# Side-chain swaps in an antibody Fv against an Achromobacter GrlR family protein

The site on this GrlR family regulatory protein from Achromobacter posed a mixed chemical problem. Its strands and proline-rich loops presented nonpolar surface interspersed with charged and polar groups, so a binder had to cover the former without leaving the latter buried and unpaired. All structures and outcomes described here were computed, and none was measured.

Target sequence: MLNGLWHLVFQVPGDHGGGAVVIDGGKALGGDAACTYIGKITEQDGEVSGELAIRYVNRAFPPLIPQLPNYTVVVIGRLDGKSLKLVGTLPGVPGAPEISITGTKHTDL

Starting Fv: VH: EVQLVESGGGLVQPGGSLRLSCAASGFTVSYSTMSWVRQAPGKGLEWVASIPGWLGKIDYADSVKGRFTISADTSKNTAYLQMNSLRAEDTAVYYCARTKFFGVAMDLWGQGTLVTVSS VL: DIQMTQSPSSLSASVGDRVTITCRASQDIDYDLAWYQQKPGKAPKLLIYSAKLLQSGVPSRFSGSGSGTDFTLTISSLQPEDFATYYCQQYYSNPKTFGQGTKVEIK

Co-folded model of the target and the binder:
Amino acid sequence: MLNGLWHLVFQVPGDHGGGAVVIDGGKALGGDAACTYIGKITEQDGEVSGELAIRYVNRAFPPLIPQLPNYTVVVIGRLDGKSLKLVGTLPGVPGAPEISITGTKHTDL
Amino acid sequence: EVQLVESGGGLVQPGGSLRLSCAASGFTVSYSTMSWVRQAPGKGLEWVASIPGWLGKIDYADSVKGRFTISADTSKNTAYLQMNSLRAEDTAVYYCARTKFFGVAMDLWGQGTLVTVSS
Amino acid sequence: DIQMTQSPSSLSASVGDRVTITCRASQDIDYDLAWYQQKPGKAPKLLIYSAKLLQSGVPSRFSGSGSGTDFTLTISSLQPEDFATYYCQQYYSNPKTFGQGTKVEIK
Repeated sequence: MLNGLWHLVFQVPGDHGGGAVVIDGGKALGGDAACTYIGKITEQDGEVSGELAIRYVNRAFPPLIPQLPNYTVVVIGRLDGKSLKLVGTLPGVPGAPEISITGTKHTDL
Repeated sequence: EVQLVESGGGLVQPGGSLRLSCAASGFTVSYSTMSWVRQAPGKGLEWVASIPGWLGKIDYADSVKGRFTISADTSKNTAYLQMNSLRAEDTAVYYCARTKFFGVAMDLWGQGTLVTVSS
Repeated sequence: DIQMTQSPSSLSASVGDRVTITCRASQDIDYDLAWYQQKPGKAPKLLIYSAKLLQSGVPSRFSGSGSGTDFTLTISSLQPEDFATYYCQQYYSNPKTFGQGTKVEIK
């Protein structure tokens, strides 16, 4: 079930970051030390899709992606039990890498 | 496992040219910002140039603009510094350094390669 | 260009001493400051980023503080491996600039 509190790990080759998100009825709200994540993530038959607006709000910490403090990430992937495996892309940003996103459900809602 | 290996330093006369290479392993240059930082003998650190792997602009220190060119070859996972019209004040150890995709500072440095510009 | 001024240029200290190094920016650089350690014949090593955040693998005796124009690196109890030269560096704007360095020597 997609609803819940999720711990997220974001990866590119040789680097990783982290955050958390609550997903409830397709709404996704979360963040990390510097940024908020706001958007939609939905599931059908184990297939997950969505998008998140990432906004840099706490200047005492570096943004998740320092070259791009504010952006939208589009995600696609799969839900398997308490695990999410997603690929994130940055539309409209030439040359941006795909970002691997793995999620672990911490709590059901 | 992540590392940077510089090469191409040496002795060159004023007005000459050299190309430095910085081979990366354990990460992809195109996901990082690659920088060159130099250190003249007995002196401090001076930033020379940076190339972002995907977003942003190549930029140079004023002291090297028009003479040095930073570049990257993603197929070889290698950054380069082409140094033309070399001067005695360019004598230094040249380090390459990486700033991670999710990072702000240069967290990985090569061992450095010495460039000596002398008559 | 943003000038970074470190103080002192050098200091002598004993193992176990608390060491404080300061760095001042010529204009407000927010939190965009890093500290590096360099030992003779070696490349610099990142200690602190974003003025106060400890790089992974760096001992907790190192700490950073400050924002805006005034920054401090502190070593709470100096160890034999900490005798080195320390550089601050701003990354708020290009050109990136370093302080002139602070050499920490054994007393």

Residues were numbered sequentially along each chain. In the starting model, heavy-chain Phe101 and Phe102 lay between the target segments bearing Asp15 and Ile65, and heavy-chain Trp54 reached target Leu68 and Val93. The light chain faced target Arg59 to Pro62. Each variant was built from and compared with the reference, the best design up to that point.

## 1. Heavy-chain 54 and 101, light-chain 50

Swapping heavy-chain tryptophan 54 to histidine, heavy-chain phenylalanine 101 to arginine and light-chain serine 50 to tryptophan made predicted binding far weaker. Trp54 had covered target Ile65, Leu68 and Val93, and Phe101 had met target Val12 and Pro97. The variant could not be placed reliably. Putting polar groups against these nonpolar patches was a plausible cause, although the swaps were not separated.

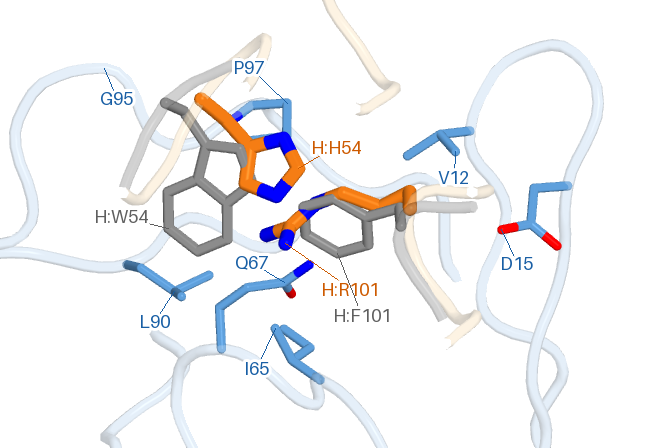
Heavy-chain tryptophan 54 to histidine and phenylalanine 101 to arginine, with old side chains gray, new ones orange and target residues, including Val12, Ile65 and Pro97, blue. In every panel, a dashed line is a polar contact in that particular model; the text counts only contacts that most of the models share.

## 2. Heavy-chain 28 and 31

With heavy-chain threonine 28 to isoleucine and tyrosine 31 to isoleucine, predicted affinity rose. Ile28 rested against target Pro13, which threonine had only grazed, while Ile31 kept target Val12 and Pro97 but left Pro13. The aliphatic pair probably suited this nonpolar surface well enough to offset heavy-chain Trp54 losing target Leu90 and Pro97. Both swaps entered the reference.

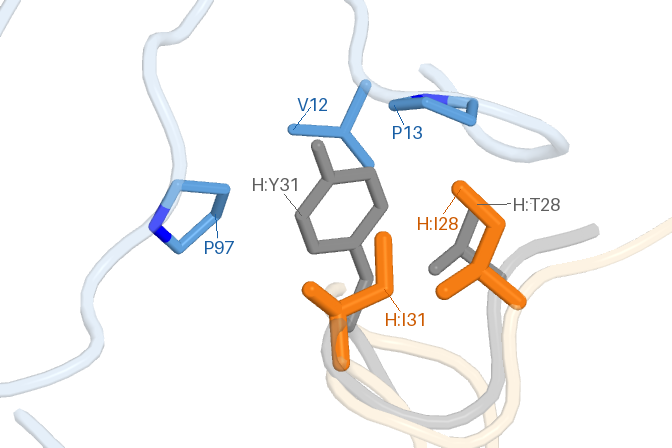
Heavy-chain threonine 28 and tyrosine 31, each swapped to isoleucine, beside target Val12, Pro13 and Pro97.

## 3. Heavy-chain 31, 52 and 107

A variant combining heavy-chain isoleucine 31 to tyrosine, proline 52 to tyrosine and aspartate 107 to proline scored below the reference. The restored Tyr31 traded target Val12 for Pro13. Tyr52 leaned on target Gln67, but heavy-chain Trp54 lost its hydrogen bond to that residue. Position 107 had no stable target contact in either form, so any effect there was presumably indirect.

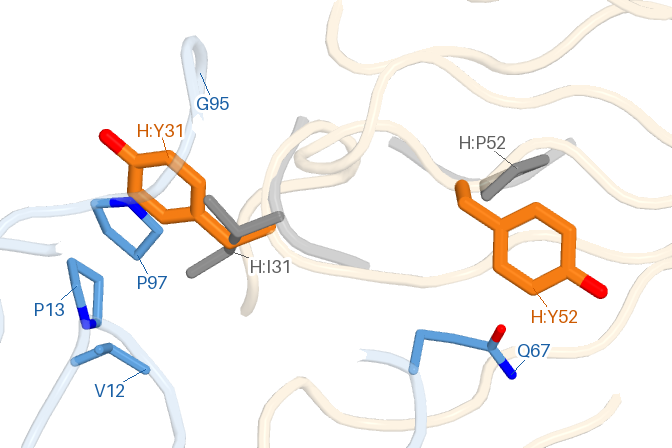
Heavy-chain isoleucine 31 to tyrosine and proline 52 to tyrosine, with target Val12, Pro13 and Gln67.

## 4. Heavy-chain 101, light-chain 31 and 49

Heavy-chain phenylalanine 101 to aspartate was combined with light-chain tyrosine 31 to phenylalanine and tyrosine 49 to lysine. Predicted affinity fell sharply, and no dependable pose emerged. A carboxylate would probably be a poor substitute for the ring among target Val12, Ile65 and Pro97, especially near target Asp15, though the light-chain swaps may have contributed.

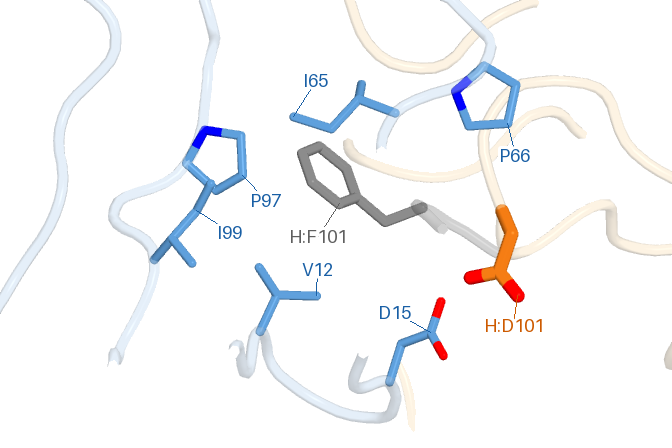
Heavy-chain phenylalanine 101 to aspartate, overlaid on the reference pose near target Val12, Asp15 and Ile65.

## 5. Heavy-chain 102

The single swap of heavy-chain phenylalanine 102 to arginine gave far weaker predicted binding. The phenylalanine had nestled among target Phe10, Val12, His16, Leu64 and Ile65, with a backbone hydrogen bond to target Asp15. Arginine left the binding mode uncertain, suggesting that this largely nonpolar pocket could not accommodate its long, charged side chain.

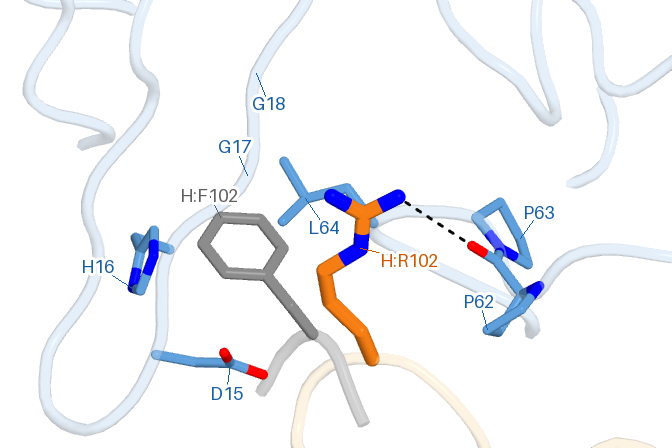
Heavy-chain phenylalanine 102 to arginine, with target Asp15, His16 and Leu64.

## 6. Heavy-chain 52 and 103, light-chain 53

Together, heavy-chain proline 52 to isoleucine, heavy-chain glycine 103 to serine and light-chain leucine 53 to lysine made predicted binding stronger. Ile52 turned a glancing contact with target Gln67 into packing. Ser103, like glycine, only brushed target Asp15 and Pro66, and Lys53 retained target Phe61 but lost Pro62. Heavy-chain Ile31 also reached target Pro13. The added packing may explain the gain, but no single swap could be credited. All three were carried forward.

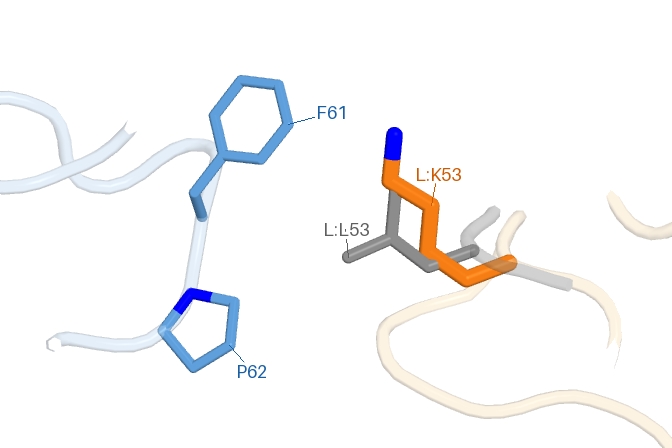
Light-chain leucine 53 to lysine, beside target Phe61 and Pro62.

## 7. Heavy-chain 31, light-chain 30

After swaps of heavy-chain isoleucine 31 to valine and light-chain aspartate 30 to threonine, predicted affinity fell. The shorter valine held target Pro97 but no longer reached Val12 or Pro13, and threonine gave up the salt bridge to target Arg59. The bridge between heavy-chain Lys100 and target Asp15 also disappeared. Lost packing, lost charge pairing or both could have been responsible.

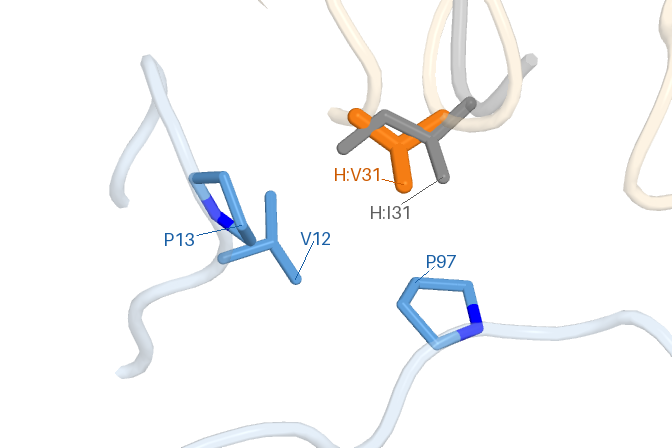
Heavy-chain isoleucine 31 to valine, with target Val12, Pro13 and Pro97.

## 8. Heavy-chain 102, light-chain 30

Heavy-chain phenylalanine 102 to threonine, paired with light-chain aspartate 30 to histidine, scored far below the reference. Threonine hydrogen-bonded to target Asp15 but lost contact with Phe10, His16 and Ile65. His30 lay against target Arg59, whose salt bridge passed to light-chain Asp32. Because that charge stayed paired, the underfilled pocket seemed the likelier cause.

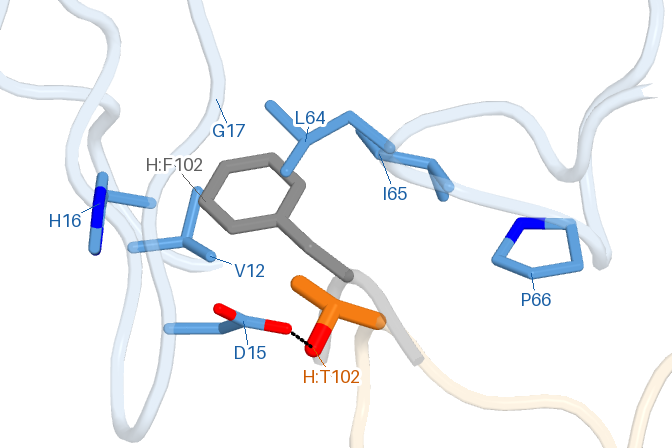
Heavy-chain phenylalanine 102 to threonine, among target Val12, Asp15 and Leu64.

## 9. Light-chain 53

Swapping only light-chain lysine 53 to phenylalanine raised predicted affinity. Both side chains contacted target Phe61, but an aromatic ring probably made a better partner for it than a flexible, charged chain. Neighbouring light-chain Lys52 regained a hydrogen bond to the backbone of target Ala60, while heavy-chain Val104 lost target Pro62. This variant became the reference.

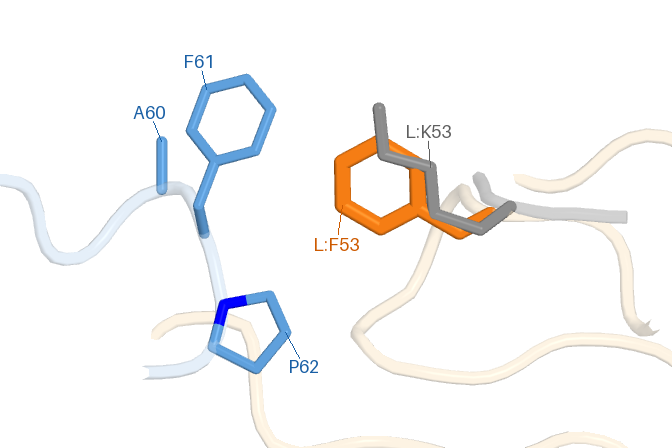
Light-chain lysine 53 to phenylalanine, beside target Ala60, Phe61 and Pro62.

## 10. Heavy-chain 52 and 102, light-chain 50

This variant carried heavy-chain isoleucine 52 to threonine, heavy-chain phenylalanine 102 to tryptophan and light-chain serine 50 to phenylalanine. Predicted binding was much weaker. Trp102 reached target Ile99 and Phe50 spread across target Ala60 to Pro62, but Trp102 missed target Gln11 and His16, and Thr52 released target Gln67. Heavy-chain Phe101 lost target Val12 and its backbone hydrogen bond to Asp15, suggesting that the added bulk disturbed the loop.

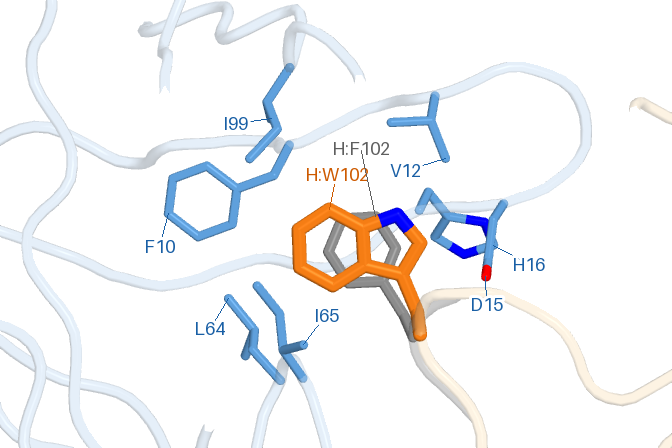
Heavy-chain phenylalanine 102 to tryptophan, with target Phe10, His16 and Ile99.

## 11. Heavy-chain 55 and 102

With heavy-chain leucine 55 to phenylalanine and phenylalanine 102 to tyrosine, predicted affinity dropped steeply. Leu55 had rested on target Gln67 and Phe102 had filled the pocket beside target Leu64, but the new arrangement was too uncertain to interpret. A buried hydroxyl at 102 or crowding at 55 remained possible explanations.

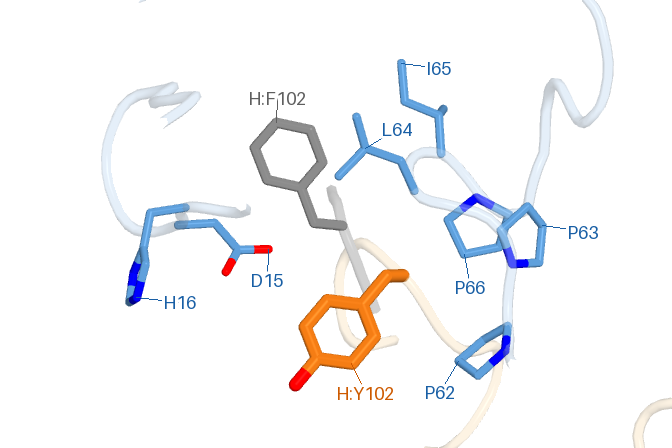
Heavy-chain phenylalanine 102 to tyrosine, overlaid on the reference pose near target Asp15, His16 and Leu64.

## 12. Heavy-chain 52 and 54

Heavy-chain isoleucine 52 to valine with tryptophan 54 to serine scored far below the reference and gave no reliable pose. Trp54 had spanned target Ile65, Gln67, Leu68, Val93 and Ala96, a surface that a small, polar serine could hardly cover. That loss probably outweighed the shortening at 52, beside target Gln67.

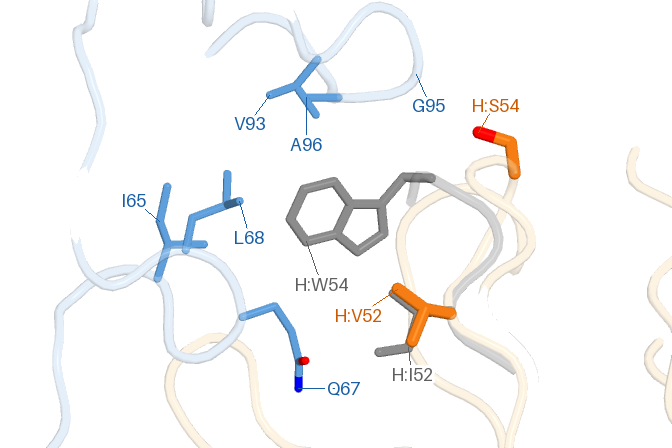
Heavy-chain isoleucine 52 to valine and tryptophan 54 to serine, overlaid on the reference pose near target Gln67, Leu68 and Val93.

## 13. Heavy-chain 102, light-chain 53

Swapping heavy-chain phenylalanine 102 to leucine and light-chain phenylalanine 53 to arginine left predicted binding far weaker. Leucine preserved the backbone hydrogen bond to target Asp15 but fell short of Phe10, Val12 and Ile65, suggesting that nonpolar character alone was insufficient. Arg53 still touched target Phe61, but losing the aromatic pairing may have added to the cost.

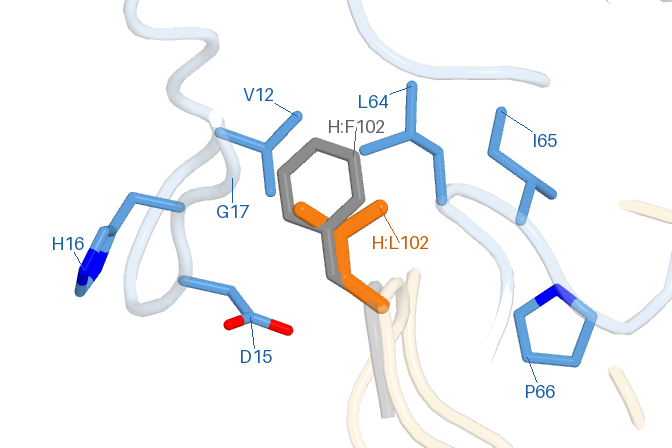
Heavy-chain phenylalanine 102 to leucine, with target Val12, Asp15 and Ile65.

## 14. Heavy-chain 102 and 103

When heavy-chain phenylalanine 102 to glycine accompanied serine 103 to histidine, predicted affinity fell greatly. Glycine merely skimmed target Asp15 and Leu64, and histidine made only faint contact with target Pro66 and Gln67. Heavy-chain Ile28 and Ile31 also lost packing, so the changes appeared to loosen the interface beyond the vacated pocket.

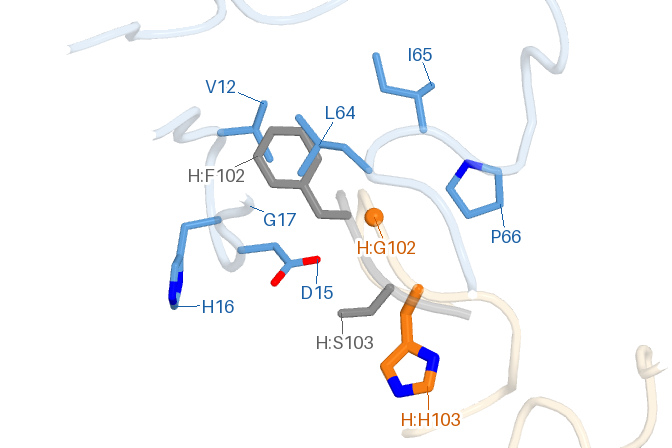
Heavy-chain phenylalanine 102 to glycine and serine 103 to histidine, near target Asp15, Leu64 and Pro66.

## 15. Heavy-chain 101, light-chain 49

The combination of heavy-chain phenylalanine 101 to tyrosine and light-chain tyrosine 49 to glutamine scored far below the reference. The contacts did not explain so large a drop. Tyr101 kept target Val12, Ile65, Pro97 and the backbone hydrogen bond to Asp15, and position 49 had no lasting target contact before or after. Burial of the new hydroxyl or altered framework support might have been responsible.

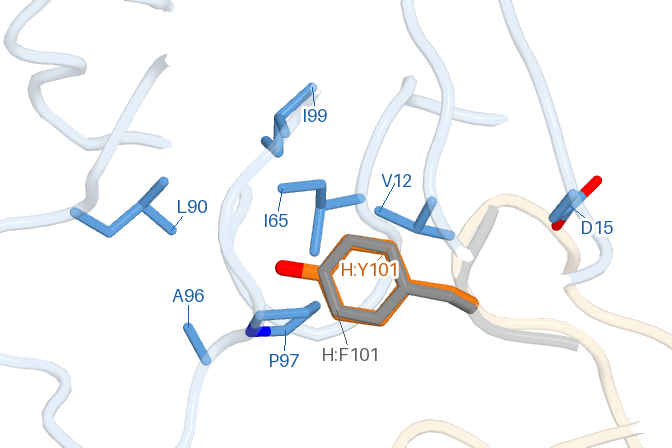
Heavy-chain phenylalanine 101 to tyrosine, among target Val12, Ile65 and Pro97.

## 16. Light-chain 31

Light-chain tyrosine 31 to asparagine left predicted binding essentially unchanged. Packing against target Arg59 and Ala60 gave way to a hydrogen bond with the Arg59 backbone, apparently a roughly even exchange. The reference kept its tyrosine.

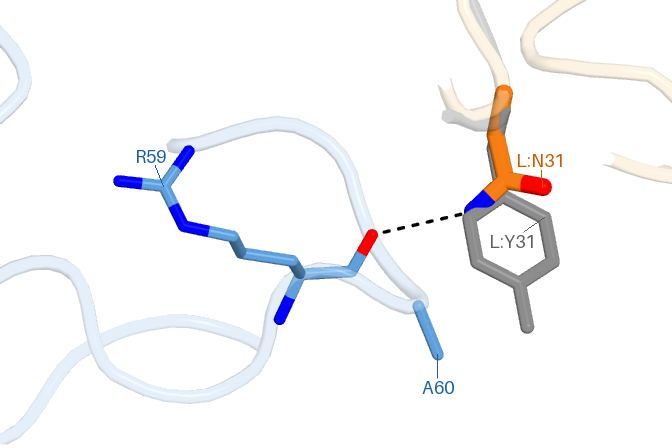
Light-chain tyrosine 31 to asparagine, beside target Arg59 and Ala60.

## 17. Heavy-chain 103

On its own, heavy-chain serine 103 to isoleucine lowered predicted affinity sharply. Both residues only grazed target Asp15 and Pro66, so direct contacts offered no explanation, although light-chain Lys52 lost its hydrogen bond to target Ala60. A bulky, branched side chain may have strained the loop carrying heavy-chain Phe101 and Phe102.

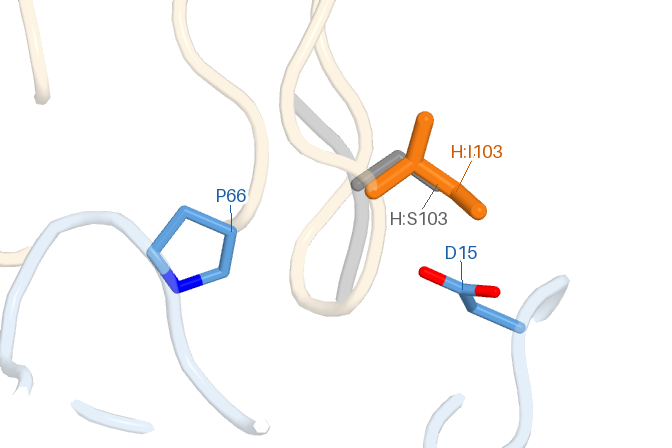
Heavy-chain serine 103 to isoleucine, with target Asp15 and Pro66.

## The resulting design and the target's preferences

Variant 9 was the best overall, with a confidently modelled interface and far stronger predicted binding than the start. Its net swaps were heavy-chain threonine 28, tyrosine 31 and proline 52 each to isoleucine, heavy-chain glycine 103 to serine, and light-chain leucine 53 to phenylalanine.

Final Fv: VH: EVQLVESGGGLVQPGGSLRLSCAASGFIVSISTMSWVRQAPGKGLEWVASIIGWLGKIDYADSVKGRFTISADTSKNTAYLQMNSLRAEDTAVYYCARTKFFSVAMDLWGQGTLVTVSS VL: DIQMTQSPSSLSASVGDRVTITCRASQDIDYDLAWYQQKPGKAPKLLIYSAKFLQSGVPSRFSGSGSGTDFTLTISSLQPEDFATYYCQQYYSNPKTFGQGTKVEIK

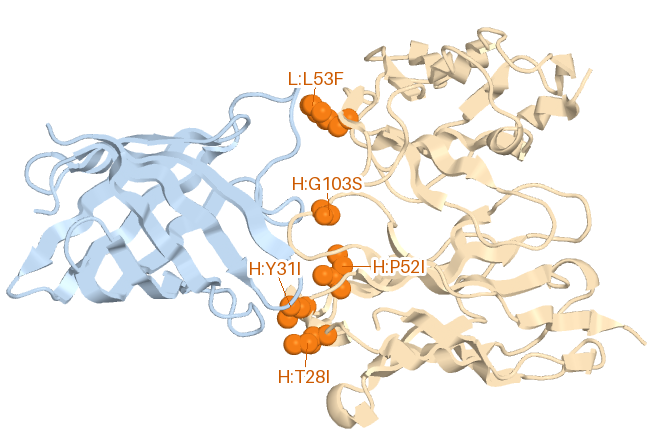
The final complex, with the target pale blue, the binder pale orange and side chains that differ from the start as orange spheres.

The predictions favored an aromatic heavy-chain core: Phe102 against target Phe10, His16 and Leu64, Phe101 against target Val12, Ile65 and Pro97, and Trp54 over target Leu68 and Val93. Target Asp15 was paired by the backbone of both phenylalanines and by heavy-chain Lys100. Every variant that replaced one of these three aromatics scored far lower, though only arginine at 102 was tested alone.

Around that core, the predictions favored isoleucines at heavy-chain 28 and 31 for target Val12, Pro13 and Pro97, and at heavy-chain 52 for target Gln67, all supported by combined swaps. Single swaps supported a small residue at heavy-chain 103 and phenylalanine over lysine at light-chain 53, facing target Phe61. Near target Arg59, light-chain 31 accepted tyrosine or asparagine, while light-chain Asp30 appeared worth keeping. The changes to avoid, on these predictions, were added charge, added polarity or altered size in the aromatic core, and bulk at heavy-chain 103.